Mutations in a minibinder against a Paenarthrobacter XRE family transcriptional regulator

The binder covered a largely nonpolar surface of the target, an XRE family transcriptional regulator from Paenarthrobacter, where helices were bordered by loops bearing charged side chains. The binder, 69 residues long, met this surface with its first and third helices. All structures and effects on binding were computed rather than measured.

Target sequence: MPKTPVSVSAPALRAAREDAGLSITKAAKALGLAHSTLVAWESGQSQPVVSRLPELAQLYGVPMAQLLDVEGQRPITILAGLRVAAGLLQRDVGAAVGVSGEHYGMIERGARPVPSHWIAPLSELFDIPAATLAALLSD

Starting binder sequence: SNNSSEEMIRKLKAAINSIIKSLRELGSDAEIDAIIRRAREVLKQNDASKLFRMLLELIEMYRRKRAAQ

A model of the two together, with the target as the first chain:
Amino acid sequence: MPKTPVSVSAPALRAAREDAGLSITKAAKALGLAHSTLVAWESGQSQPVVSRLPELAQLYGVPMAQLLDVEGQRPITILAGLRVAAGLLQRDVGAAVGVSGEHYGMIERGARPVPSHWIAPLSELFDIPAATLAALLSD
Amino acid sequence: SNNSSEEMIRKLKAAINSIIKSLRELGSDAEIDAIIRRAREVLKQNDASKLFRMLLELIEMYRRKRAAQ
């Protein structure tokens, strides 16, 4: 499948680090990364693993949304975006709704509709009102 | 399809309005007032990326204010 339109924004990542007053060396050390890894993320050559987003946001003192580059107009982008913004892997969401990560991945990519009984566990997992999630996921 | 683009924008706007209501129910303070003002300006637009980013910011605010309850 094509790549998801939700990713970490390299320019936003660099800007957030600089605004926090951290050098690449200090930030990489605080994150437990090789210097070259953070350089690659800030240049757009590679993407951080999504589970790193909460610690990046915490270290730089910004909301996770500030670090994201959201493009795309497909409905499945919203669900993937919510997951990425929460710093969760597909398997984490699968566990919350009682399926494998691979099964959840199919739903997230739009291979099948989101089951309506997932609204409650997803609302709890994403810590957003059920009505807000229902508005995003209804047909 | 272009129908899915218009539908996505409609869903994003509905979700933004829904979470604004939830934020107001949690309370009123300067941060909530300021983010709602900014959200209302973004709601005037038909830019899915801006709407989704605004939604994520509102969700983050909602989580923080709920945690403070």
């Amino acid at each position: 499948m094509p790549k998801t339109p939700v990713s970490v924004s390299a320019p936003a990542l660099r800007a957030a680090r600089e605004d926090a007053g951290l050098s690449i060396t200090k930030a990489a050390k605080a994150l437990g990364l090789a210097h070259s890894t953070l350089v690659a993320w800030e240049s757009g050559q590679s993407q951080p693993v999504v589970s790193r987003l909460p610690e990046l946001a915490q270290l730089y003192g910004v909301p996770m949304a500030q670090l994201l580059d959201v493009e795309g107009q497909r409905p499945i982008t919203i669900l993937a975006g919510l997951r990425v913004a929460a710093g969760l892997l597909q398997r984490d969401v699968g566990a919350a709704v009682g399926v494998s990560g691979e099964h959840y991945g199919m739903i997230e990519r739009g291979a099948r509709p989101v089951p309506s009984h997932w609204i409650a566990p997803l609302s709890e997992l994403f810590d957003i009102p059920a009505a807000t999630l229902a508005a995003l996921l209804s047909d | 399809s272009n129908n899915s683009s218009e539908e996505m924008i409609r869903k994003l706007k509905a979700a933004i309005n829904s979470i604004i209501k939830s934020l107001r129910e949690l309370g009123s303070d300067a941060e909530i007032d300021a983010i709602i003002r900014r959200a209302r300006e973004v709601l005037k637009q038909n830019d899915a990326s801006k709407l989704f980013r605004m939604l994520l910011e509102l969700i983050e605010m909602y989580r923080r204010k709920r945690a403070a309850q």

Each mutant was made from the running best, initially the starting binder, and mutations were carried forward only where stated.

L56M replaced a third-helix leucine that lay against target A65 and A85. It was predicted to render the binder no more or less sticky. Methionine touched target A65 and L82, apparently trading one hydrophobic contact for a comparable one.

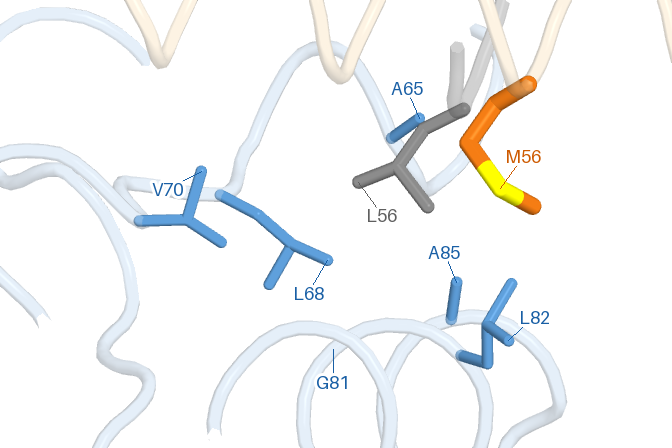
L56M near target A65, L82 and A85, with the old side chain gray, the new one orange and target residues blue. These views use one predicted model apiece and draw its polar contacts as dashes; the description keeps to bonds found in a majority of the models.

A15G removed a first-helix methyl group that rested on target L136. Taken on its own, it appeared to favor predicted binding, and it was carried forward. Glycine only grazed target T132, A135 and L136, but binder S5, M8 and R10 gained contacts with target R74, T77 and D139, respectively, while some other hydrogen bonds disappeared. Losing the methyl may have let the helix settle more comfortably.

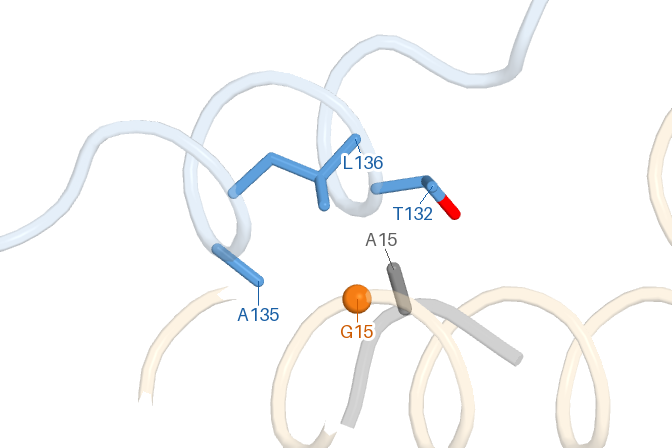
A15G beside target T132, A135 and L136.

R10K, G15Q and S18F altered the first helix, where arginine hydrogen-bonded to the backbone of target S138 and D139, glycine faced target L136, and serine bonded to target T132. In the model, they left the binder far worse at binding. Lysine made no steady contact, glutamine engaged target L136, phenylalanine lay on target T132 and A135, and the binder shifted. Crowding at position 15 was a plausible cause, but was not isolated.

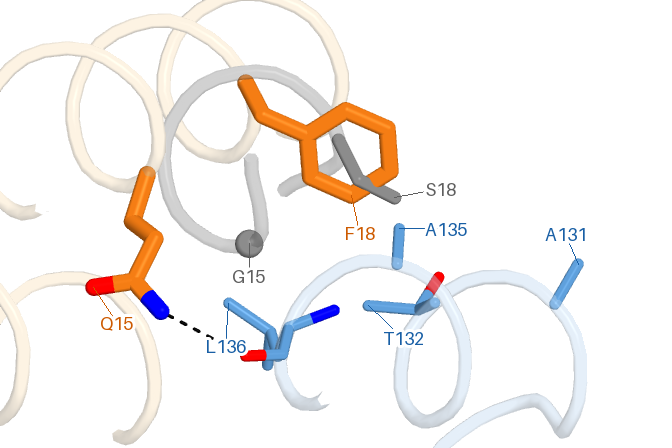
S18F and G15Q with target A131, T132, A135 and L136.

N3P, K11N and A48P replaced an asparagine skimming target T77 and I78, a lysine contacting target I78, L136 and D139, and a third-helix alanine against target R74. Relative to the running best, the computed interaction was neither stronger nor weaker. Binder P3 had no steady partner, and P48 kept the alanine's contact. Binder N11 lost the lysine's salt bridge but bonded to the backbone of target S138, perhaps in compensation.

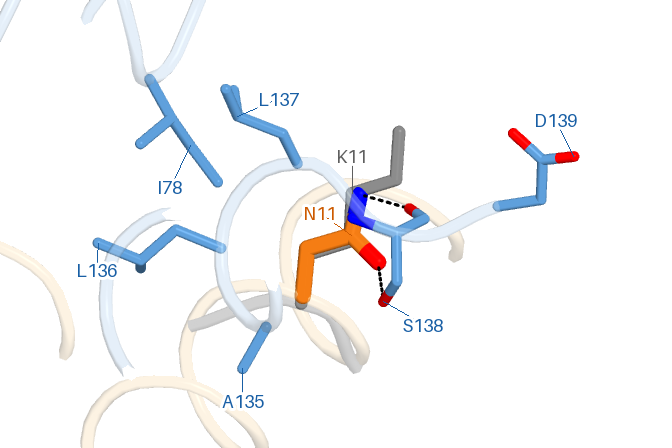
K11N with target I78, L136, S138 and D139.

M8H, R10K and I19Y changed a first-helix methionine on target P75, T77 and I78, the arginine at the target's tail, and an isoleucine on target P129. The modelled binder became far less sticky. It shifted position, with histidine touching only target P75, lysine disengaged, and tyrosine on target I128 and L136. Disrupted nonpolar packing probably contributed, although R10K could have shared the blame.

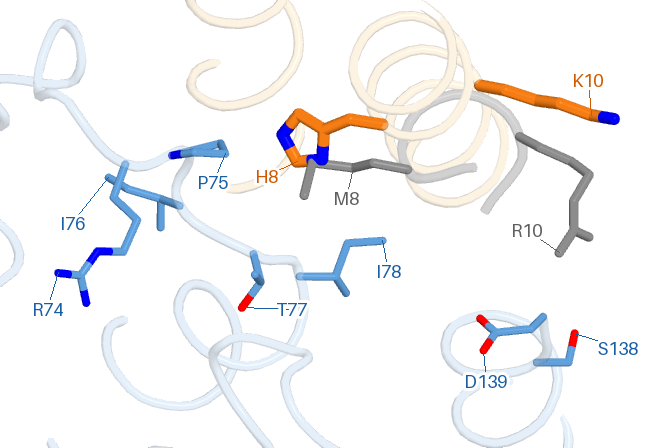
M8H and R10K with target P75, T77, I78, S138 and D139.

K11R replaced the first-helix lysine that lay across target I78 and L136 and paired with target D139. It appeared binding-neutral in the prediction. Arginine added a bond to the backbone of target S138 but otherwise kept the same partners, as might be expected of another long, positive side chain.

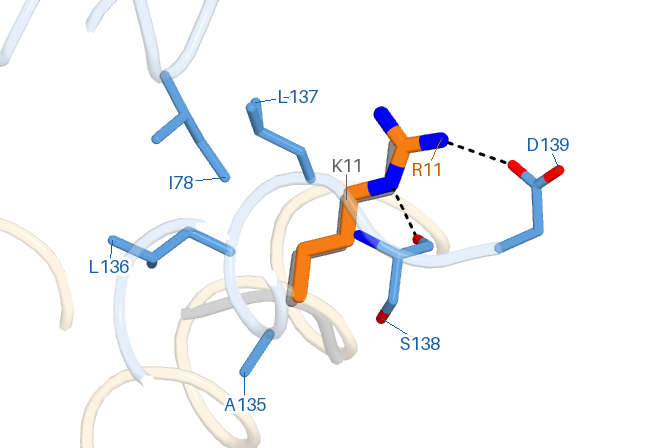
K11R near target I78, L136, S138 and D139.

Y62W enlarged a third-helix ring resting on target P129. In this model, the binder was no better or worse at binding. Tryptophan also reached target I128, but the added contact apparently brought little.

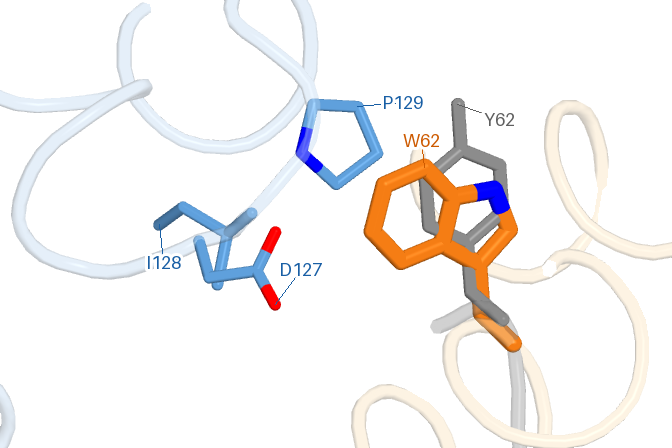
Y62W beside target D127, I128 and P129.

R63K replaced a third-helix arginine that formed a salt bridge with target D127 and bonded to the backbone of target F126 and D127. The predicted interaction was about as strong as before. Lysine merely leaned on target D127, while binder R53 regained a backbone bond to target A65, possibly offsetting the loss.

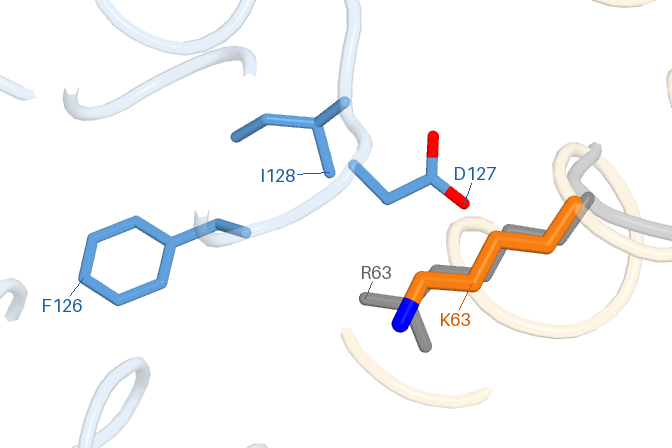
R63K with target F126, D127 and I128.

S18Y, L55I and E60I replaced the serine bonded to target T132, a third-helix leucine on target L136, and a glutamate contacting target P63 and A65. Together they rendered the binder stickier in the prediction, and all were carried forward. Tyrosine spread over target A131, T132 and A135, binder I55 stayed on target L136, and binder I60 had no steady contact. These contacts did not identify the source of the gain.

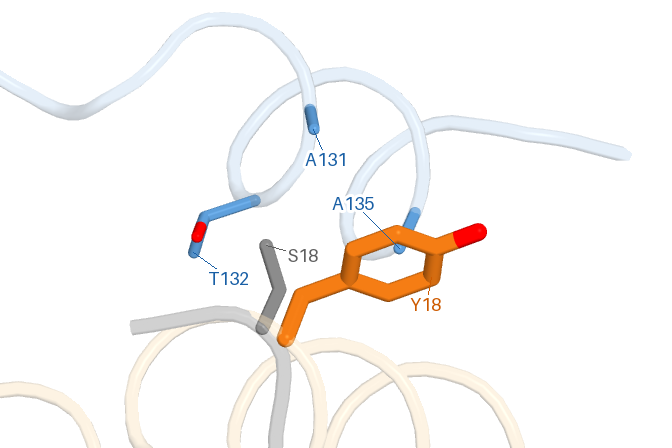
S18Y against target A131, T132 and A135.

Y18S then removed the ring covering target A131, T132 and A135. On its own, this reversal was computed to be binding-neutral. Serine recovered its hydrogen bonds to target T132, suggesting that either chemistry served and that the preceding gain owed more to L55I, E60I or both.

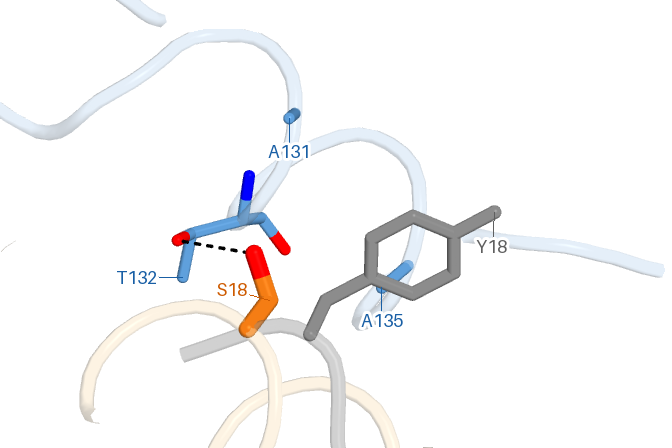
Y18S with target A131, T132 and A135.

F52L replaced a third-helix phenylalanine seated against target P75, G81 and L82. The model left this mutant far worse at binding, and it could not be placed reliably on the target. Glycine exposes the backbone, so target G81 may offer a surface better suited to a flat ring than to a branched side chain.

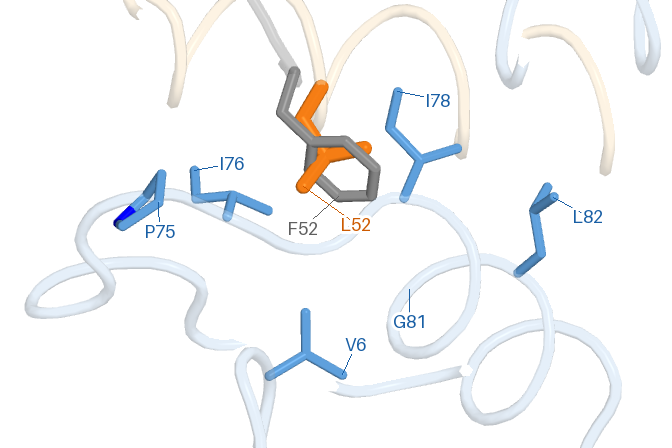
F52L near target P75, G81 and L82.

F52Y, I59L and R63F changed that phenylalanine, a third-helix isoleucine on target I128, and the arginine paired with target D127. Relative to the running best, the predicted interaction was much weaker. No dependable arrangement emerged, so the effects of the added hydroxyl, altered branching and lost charge could not be separated.

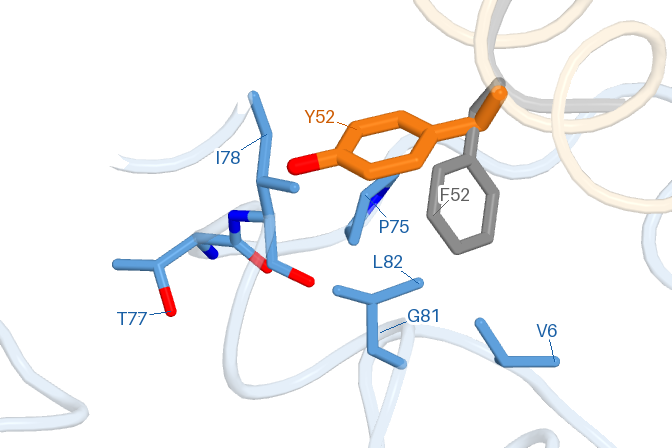
F52Y, with the mutant laid onto the earlier design's pose, near target P75, G81 and L82.

Y62W, replacing the tyrosine on target P129, was next made in the binder carrying Y18, I55 and I60. Here it rendered the modelled binder stickier, and it was carried forward. Tryptophan lay against target D127 and P129. Since the same mutation had earlier been neutral, its benefit probably depended on the intervening changes.

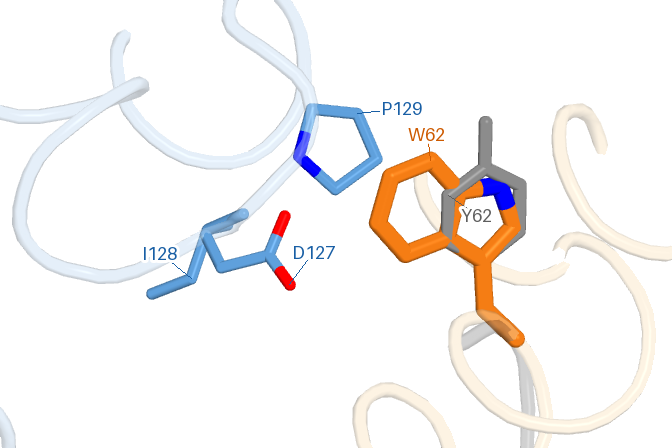
Y62W, with the old binder laid onto the new pose, beside target D127, I128 and P129.

F52L was revisited in this running best, where the ring touched target P75 and G81. Taken alone, it strongly disfavored predicted binding. Leucine scarcely reached target G81, and binder S5, M8 and A48 lost contacts with target R74 or T77. The ring thus seemed to anchor the binder against that loop.

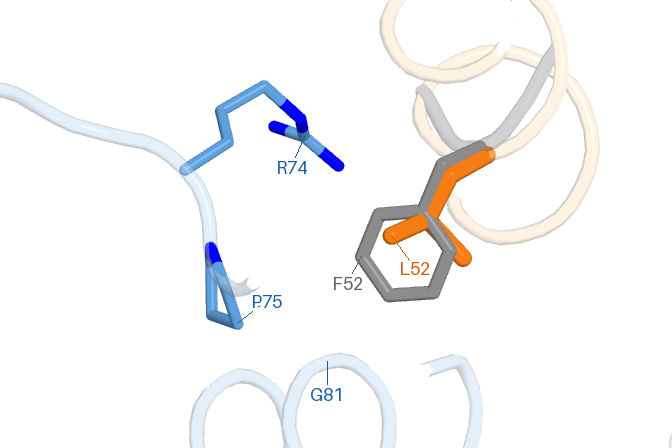
F52L, with the old binder laid onto the new pose, near target R74, P75 and G81.

S5N, Y18F and F52Y changed a first-helix serine bonded to target R74, the tyrosine over target A131, T132 and A135, and the ring on target P75 and G81. In the model, the binder became far worse at binding. All retained those partners, but binder Y52 added a bond to the backbone of target G81, and binder S49 lost its bond to target R74. A poorly accommodated hydroxyl at position 52 was a reasonable suspect, though F52Y was not tested alone.

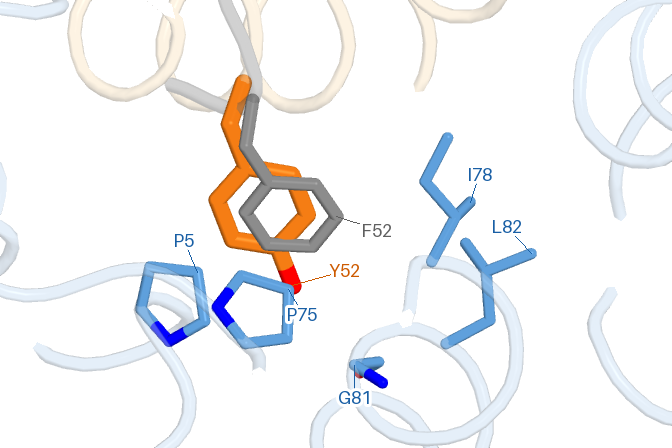
F52Y among target P75, I78, G81 and L82.

K11R was repeated on a lysine now contacting target I78, L136, S138 and D139. The computed interaction became neither stronger nor weaker. Arginine kept all but the salt bridge to target D139, suggesting that this pairing mattered little.

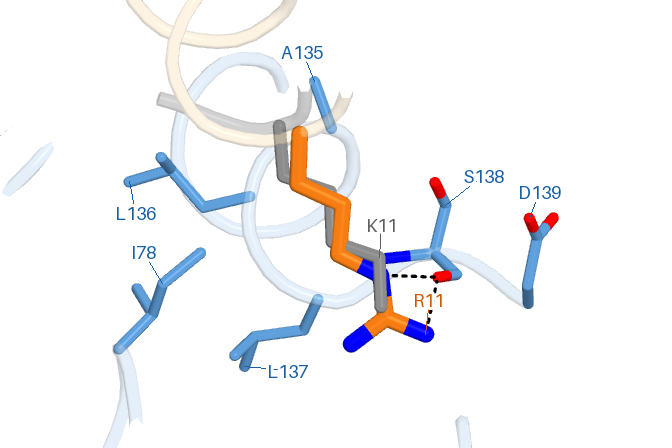
K11R with target I78, L136, S138 and D139.

I55N put a polar amide in place of the isoleucine against target L136. It was predicted to render the binder far less sticky, and no trustworthy placement was found. Leucine and isoleucine had both served here, so burying a polar group against a hydrophobic surface was the likely cost.

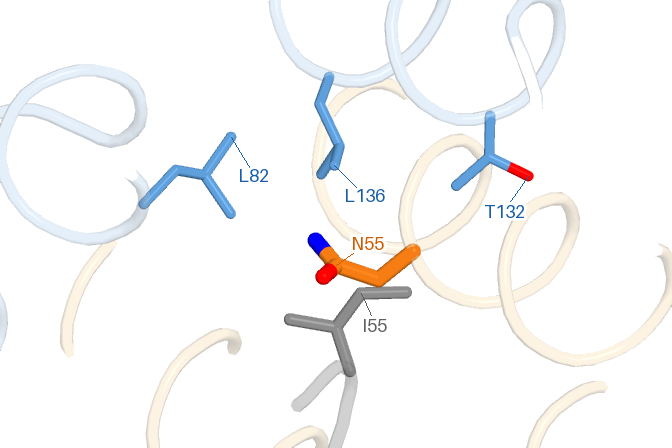
I55N, with the mutant laid onto the earlier design's pose, near target L82, T132 and L136.

Y18S was also repeated, taking the ring off target A131, T132 and A135. It appeared neutral for predicted binding. Serine again hydrogen-bonded to target T132, presumably balancing the lost packing.

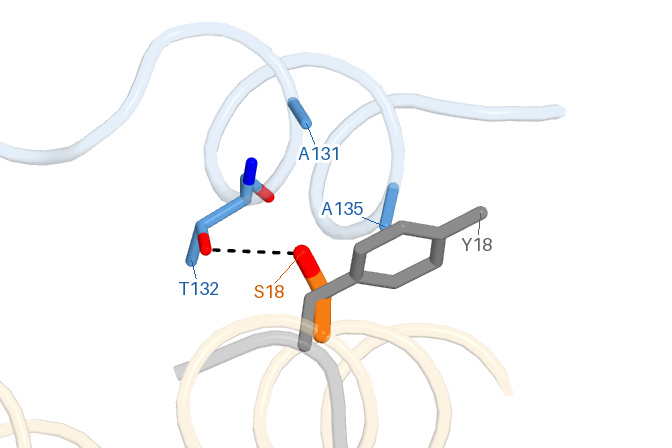
Y18S beside target A131, T132 and A135.

The best design overall carried A15G, S18Y, L55I, E60I and Y62W, and was predicted to bind far better than the starting binder.

Final binder sequence: SNNSSEEMIRKLKAGINYIIKSLRELGSDAEIDAIIRRAREVLKQNDASKLFRMILELIIMWRRKRAAQ

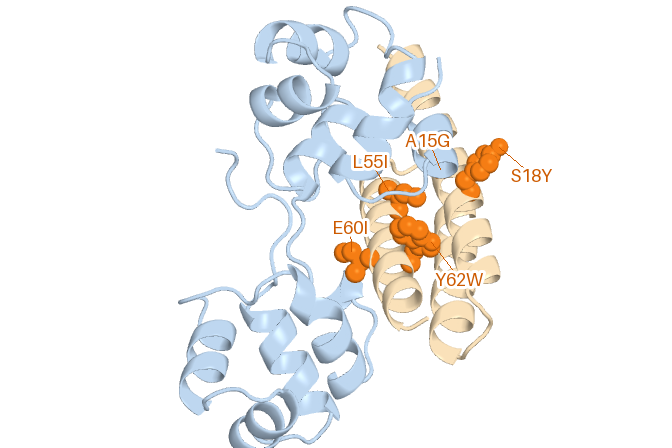
The final complex, with the target pale blue, the binder pale orange and side chains that differ from the start as orange spheres.

The predictions favored a hydrophobic center on the binder's third helix, with phenylalanine at position 52 against target P75 and G81 and an aliphatic side chain at 55 against target L136. Along the same helix, they favored tryptophan at 62 beside target D127 and P129, but only in the background containing Y18, I55 and I60, the last of which touched target M64 in the final complex. On the first helix, they preferred glycine at 15 and were consistent with keeping nonpolar M8 and I19.

Other binder positions were more permissive, accepting lysine, arginine or asparagine at 11, serine or tyrosine at 18, leucine or methionine at 56, and arginine or lysine at 63. The predictions argued most clearly against leucine at 52 and asparagine at 55. Tyrosine at 52, glutamine at 15 and lysine at 10 also warranted caution, although each was seen only alongside other mutations.